Student: What surface does the binder cover on this AAC(3) family N-acetyltransferase from Halobacteria?

The target: MTDGPGPVHELKRWGTIARRVYTRRLRERVRDCSASPFPFSEFRSILDDYDDDVIFVHVGLSDVSAAFGDDSYDRVCSELRRQFDSVLVPGFTPSFRSSGVYHKRYSRPQVGLFPVLFMDDADYRTDDPLHSIQVAGDYRFDGCDHHDTFGEDGCYARLDDDNVLIANIGTDRLVSTQFHYVSVRADPPYQASSSHAGEIYYDDERHGGVEQRNDTFTSTYTWNRWKLERRLADEGVLDRRDRHGLKLSLFRARDMRTALEPAIERDPYYMVA

The starting minibinder: MKEFFTEEELLQILSVHFGGGSKELYREFLKNISDEDLAFYFKYVDEIEDEEEYDEALEFFKEEFLRR

In silico complex, binder last:
Amino acid sequence: MTDGPGPVHELKRWGTIARRVYTRRLRERVRDCSASPFPFSEFRSILDDYDDDVIFVHVGLSDVSAAFGDDSYDRVCSELRRQFDSVLVPGFTPSFRSSGVYHKRYSRPQVGLFPVLFMDDADYRTDDPLHSIQVAGDYRFDGCDHHDTFGEDGCYARLDDDNVLIANIGTDRLVSTQFHYVSVRADPPYQASSSHAGEIYYDDERHGGVEQRNDTFTSTYTWNRWKLERRLADEGVLDRRDRHGLKLSLFRARDMRTALEPAIERDPYYMVA
Amino acid sequence: MKEFFTEEELLQILSVHFGGGSKELYREFLKNISDEDLAFYFKYVDEIEDEEEYDEALEFFKEEFLRR
């Protein structure tokens, strides 16, 4: 048994967490419920303006369902697959840190409703047992080091190299796993390397041992999503359709990094709050 | 959210999101939570993308929604 952080530290940590949750809850409660989001035909029209082959999506299914109705998952997923050759969706499984088990077919994403449903539509999932990427279509991560999540040869580096289109569909805040790649690349004072050992199970119960390298916050930091969103907009790299009840934000991975790097060089804590 | 999933599906999703626990615990959660709070919970979770925010969400929502 080791002594952890002191009682004052834990109280401050809980206070920070509670403040973040209640602030978001207050914003949700004051939302004007009479406003209408844009219709599905406008959503389709926005996607039709993009000729990219690949899209990586973060979907807030709660707001999407409120906007588009009962079939909203199928409608959004079908529209993405109609417009883009490959649709990429997170497969985040943080329980690997304690369980040591990742099964590419059976380990459900632990974050987001859309990723859980997308498992039935995906053709491929990467070998990263924490931050896997689910793929519907032919996009692949051959040659990447899947076991160094945010490393220069990792899967998220491939998204940067290809300047992959990233979309937030129905989230209140700008959400992107790609923020971690940008941050780690800058060797930040608020993240540290960690390693997690375990087993990966492939189809047909084959498995292999893994040591997953990752980078995590050293304290109760979080992305300063409002500041990051404003920076991307100011640099002209963010397409934002901000309707009450449904927000759509699009940007490309490398464009995002190049917009942020000058600010990070001036302030190593720029990305966090 | 209840309109998209059966009770059994919601129980399984919640077990996955909270990292385990009994179906009886989550059935009680679903029974006692308002529709508004359930929608907020899923909206909050839909925007998590890192280990620290996941851990914070688990800590907070277990304390606030699973306490009796």

Tutor: It covers an arginine-rich helix with exposed hydrophobic residues, a patch around target L113, and loops including target D172 and R173. All structures and binding outcomes here are predictions, untested by experiment.

Student: The first round substitutes E49D in a binder loop. E49 hydrogen-bonds to target H180 and W223 and pairs with R225. What happens?

Tutor: The design is predicted to bind better and becomes the template. D49 keeps the R225 salt bridge and hydrogen-bonds to the backbone of target S176. The shorter acid probably fits this loop more closely.

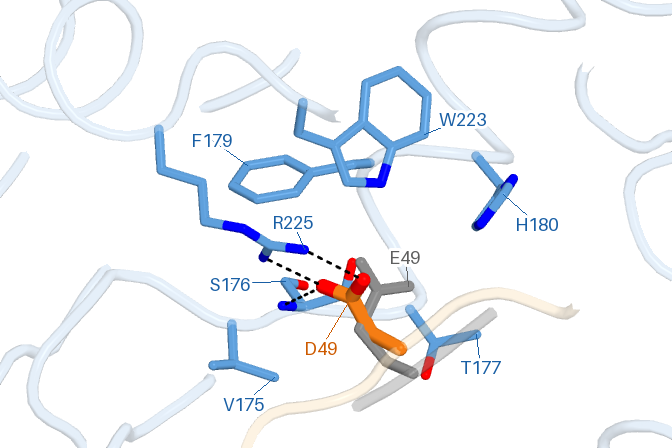
E49D near target S176, H180 and R225, with the old side chain gray, the new one orange and target residues blue. In every panel, a dashed line is a polar contact in that particular model; the text follows the consensus of the predictions, so the two can differ.

Student: Next comes Q12K+E51M+Y54F. Q12 hydrogen-bonds to target R108, E51 to H131 and N214, and Y54 to Q110.

Tutor: The modelled interaction gets much stronger, and all three enter the template. K12 forms a salt bridge with target D120, M51 lies against P94, L130 and H131, and F54 stays against Q110 and V111. Charge pairing and hydrophobic packing may both help, but their shares are unclear.

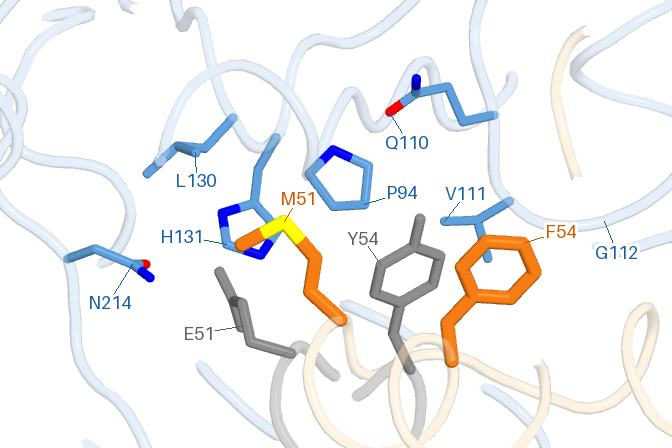
E51M and Y54F with target P94, Q110, V111, L130 and H131.

Student: What about F40S? F40 rests on target V21, R24, R25 and E28.

Tutor: It is predicted to bind worse, so F40 stays. Serine only grazes that helix, probably lacking the bulk to cover the valine and the arginine stems.

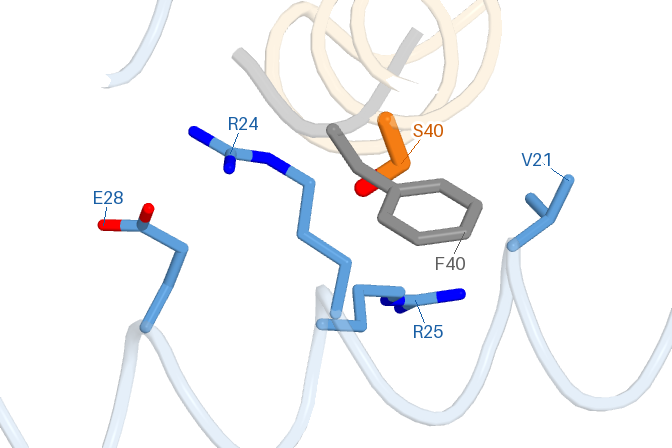
F40S beside target V21, R24, R25 and E28.

Student: And E47N? E47 pairs with target R24 but sits near the like-charged D172.

Tutor: Predicted binding is about the same, and the template stands. N47 keeps the backbone hydrogen bonds and adds one to D172's side chain. Losing a salt bridge may offset relieving a repulsion.

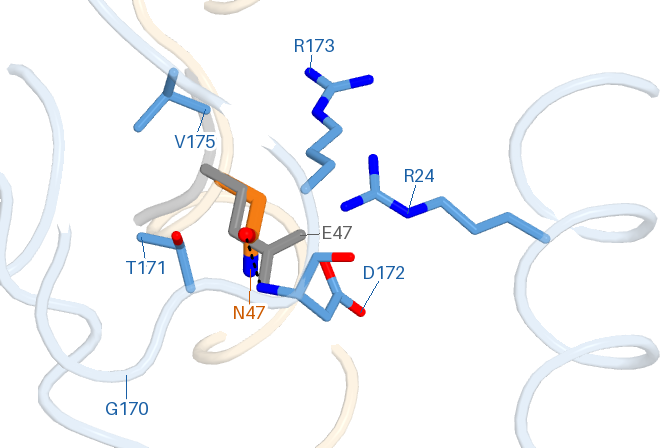
E47N with target R24, D172 and R173.

Student: E47N returns in V16A+H17L+E47N+D55E. V16 touches target R108, Q110 and V116, H17 bonds to the Q110 and G112 backbone, and D55 pairs with R97.

Tutor: This combination is predicted to bind better and becomes the template. A16 retains R108 and V116, L17 makes little contact, N47 again bonds to D172, and E55 adds P94 while keeping R97. That extra reach may help, though no substitution can be singled out.

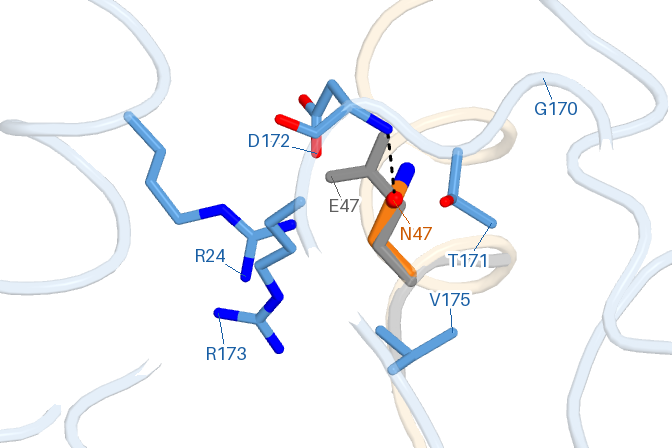
E47N among target T171, D172 and R173.

Student: How about E9R+K43R+E52D+E63G? E9 touches target L117, K43 pairs with E28, D63 and D172, E52 pairs with R97, and E63 lies on W14.

Tutor: The modelled interaction is essentially unchanged, so none is kept. R43 and D52 preserve those salt bridges, R9 gains one with target D74, and G63 leaves W14. Gains and losses may cancel.

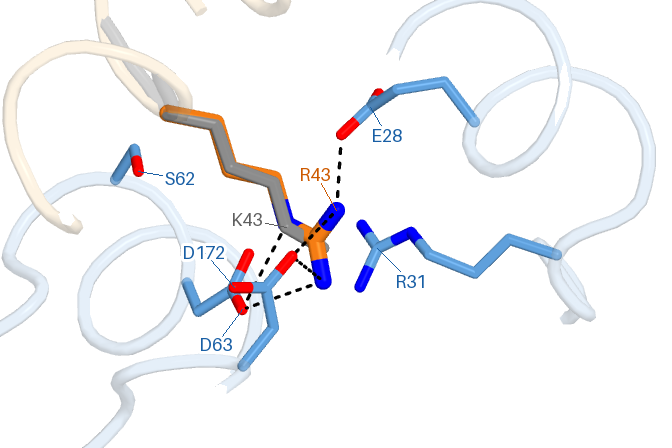
K43R with target E28, D63 and D172.

Student: What if K43P replaces that lysine facing three target acids?

Tutor: The design is predicted to bind far worse, and K43 remains. No reliable pose emerges. Proline removes the positive charge and probably distorts the binder's helix.

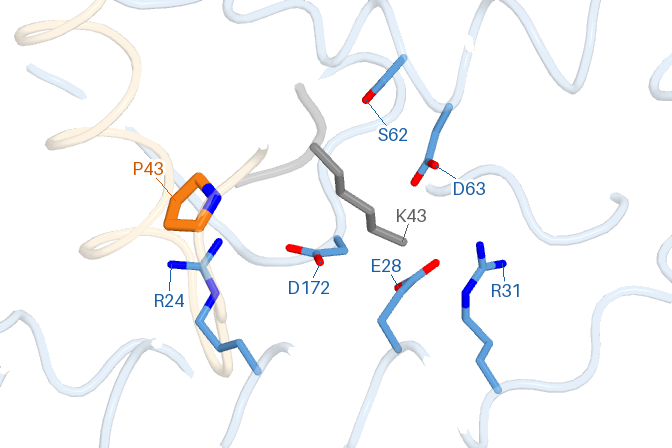
K43P laid onto the earlier design's pose, near target E28, D63 and D172.

Student: Now F4Y+Y44H+I48E. F4 touches target S65, A66 and G69, Y44 covers V21 and R24, and I48 meets V111.

Tutor: The modelled interaction gets much weaker, and the template holds. Y4 keeps the same neighbors, H44 bonds to R24 but leaves V21, and E48 trades V111 for a salt bridge with R173. Lost hydrophobic packing is a plausible cause.

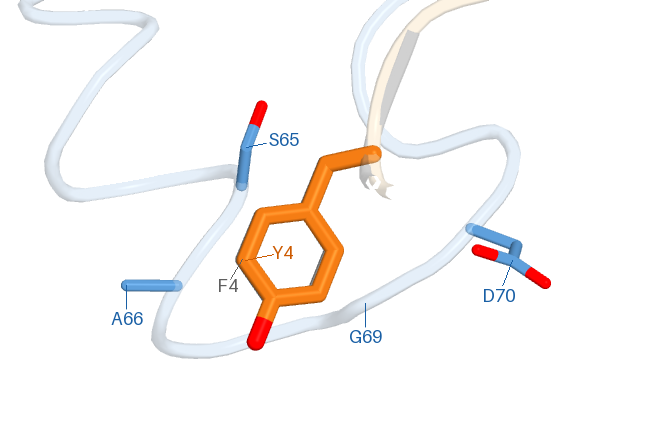
F4Y beside target S65, A66 and G69.

Student: And F5N+E36D+F42L+E63Q? F5 and F42 both touch target L113, E36 pairs with R25 and R29, and E63 lies on W14.

Tutor: These are predicted to bind far worse together and are dropped. N5 and L42 have no lasting target contact, D36 hardly reaches R25, and Q63 stays on W14. Uncovering L113 and losing salt bridges could each contribute.

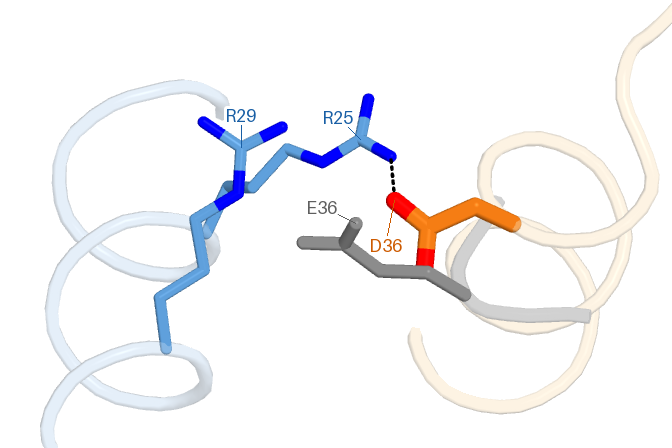
E36D with target R25 and R29.

Student: Then K12E+N47P+M51E+E55N. K12 pairs with target D120, N47 bonds to D172 and R173, M51 contacts P94 and L130, and E55 pairs with R97.

Tutor: The modelled interaction becomes far weaker, so the template is retained. Without a dependable pose, explanations are tentative: E12 might repel D120, and P47 might disrupt backbone bonding.

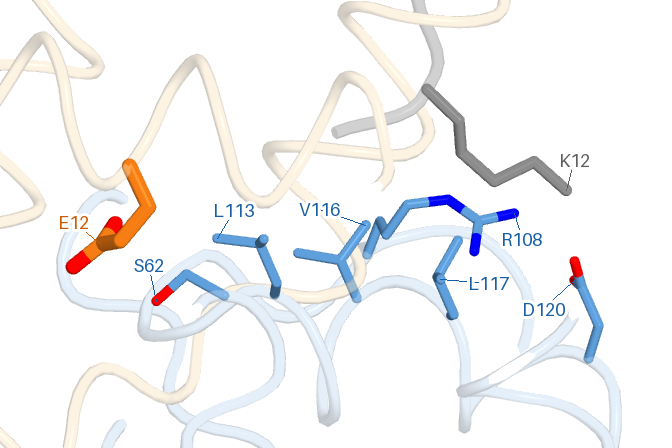
K12E laid onto the earlier design's pose, near target R108 and D120.

Student: What does F60Y do? F60 sits among target W14, I17, A18, V21 and Y22.

Tutor: Predicted binding holds level, and F60 stays. Tyrosine keeps all those neighbors except Y22, suggesting that either ring can cover this patch.

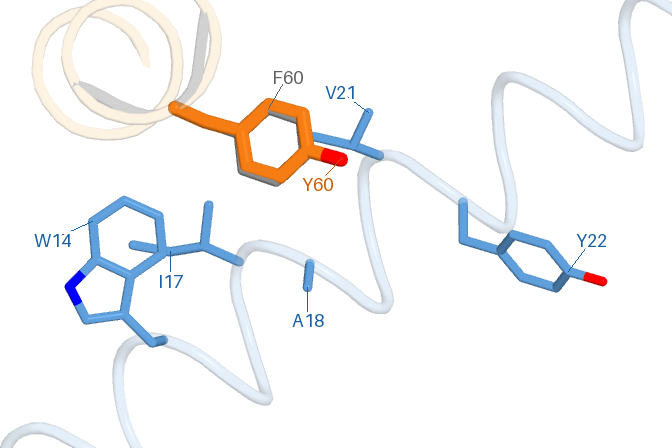
F60Y against target W14, I17, A18, V21 and Y22.

Student: And K12R? K12 lies against target R108 while pairing with D120.

Tutor: The modelled interaction is about as strong, so K12 remains. Arginine keeps the salt bridge and also touches V116. Either long, positive side chain seems to serve.

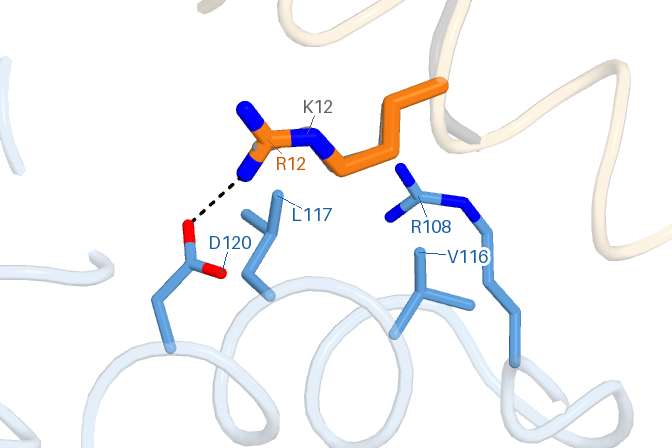
K12R with target R108, V116 and D120.

Student: What about K12V, replacing that same partner of target D120?

Tutor: It is predicted to bind much worse and is set aside. Valine still touches R108 but cannot pair with D120. Since arginine is tolerated, that salt bridge probably matters, despite the like charge of R108 nearby.

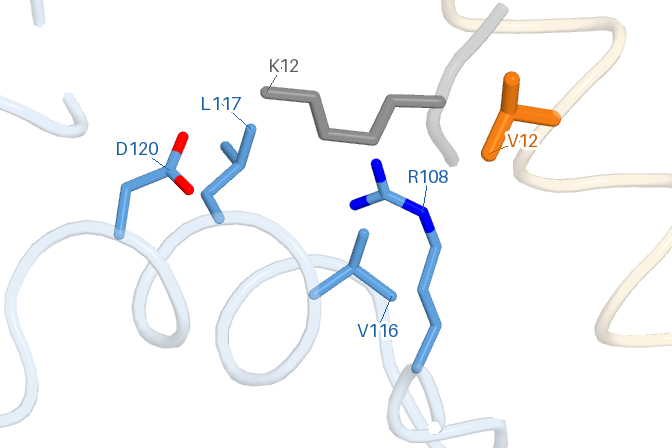
K12V with target R108 and D120.

Student: And N47P alone? N47 touches target T171 and hydrogen-bonds to D172 and R173.

Tutor: The modelled interaction gets much weaker, so N47 stays. Proline holds no stable target contact. Glutamate and asparagine both bond to R173 through their backbone, and proline, lacking an amide hydrogen, probably disrupts that arrangement.

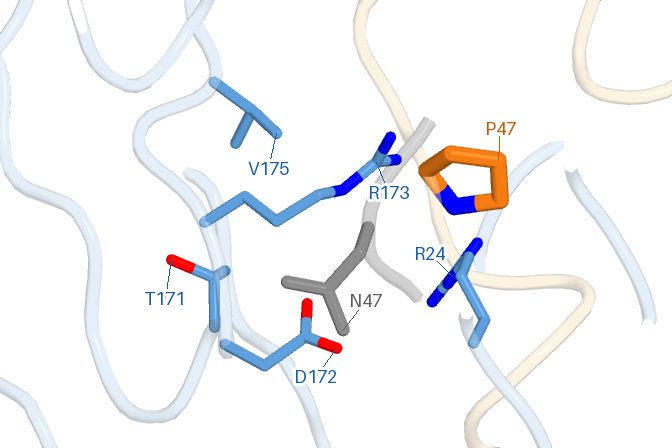
N47P near target T171, D172 and R173.

Student: Which design is best overall?

Tutor: The template from round five, carrying Q12K+V16A+H17L+E47N+E49D+E51M+Y54F+D55E. It is predicted to bind far better than the start.

Its sequence: MKEFFTEEELLKILSALFGGGSKELYREFLKNISDEDLAFYFKYVDNIDDMEEFEEALEFFKEEFLRR

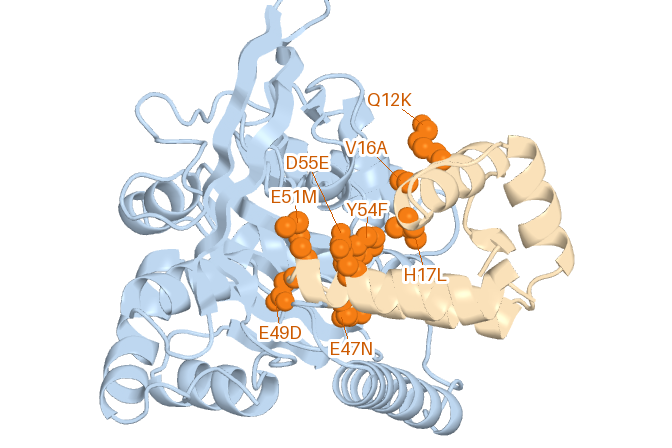
The final complex, with the target pale blue, the binder pale orange and side chains differing from the start as orange spheres.

Student: So what does this target want from a binder?

Tutor: The predictions favor long, positive side chains at binder position 12, facing target D120, and at 43, facing E28, D63 and D172. They favor aspartate at 49 near target R225, asparagine or glutamate at 47, and aromatic rings at 40 and 60 against the helix bearing target V21.

Evidence from combined substitutions is less certain, but supports hydrophobic packing by binder F5 and F42 on target L113, Y44 on V21, I48 and F54 on V111, and M51 near L130, with glutamates at 36 and 55 reaching target arginines. The predictions argue against proline at 43 or 47, losing the positive charge at 12, and shrinking F40 to serine.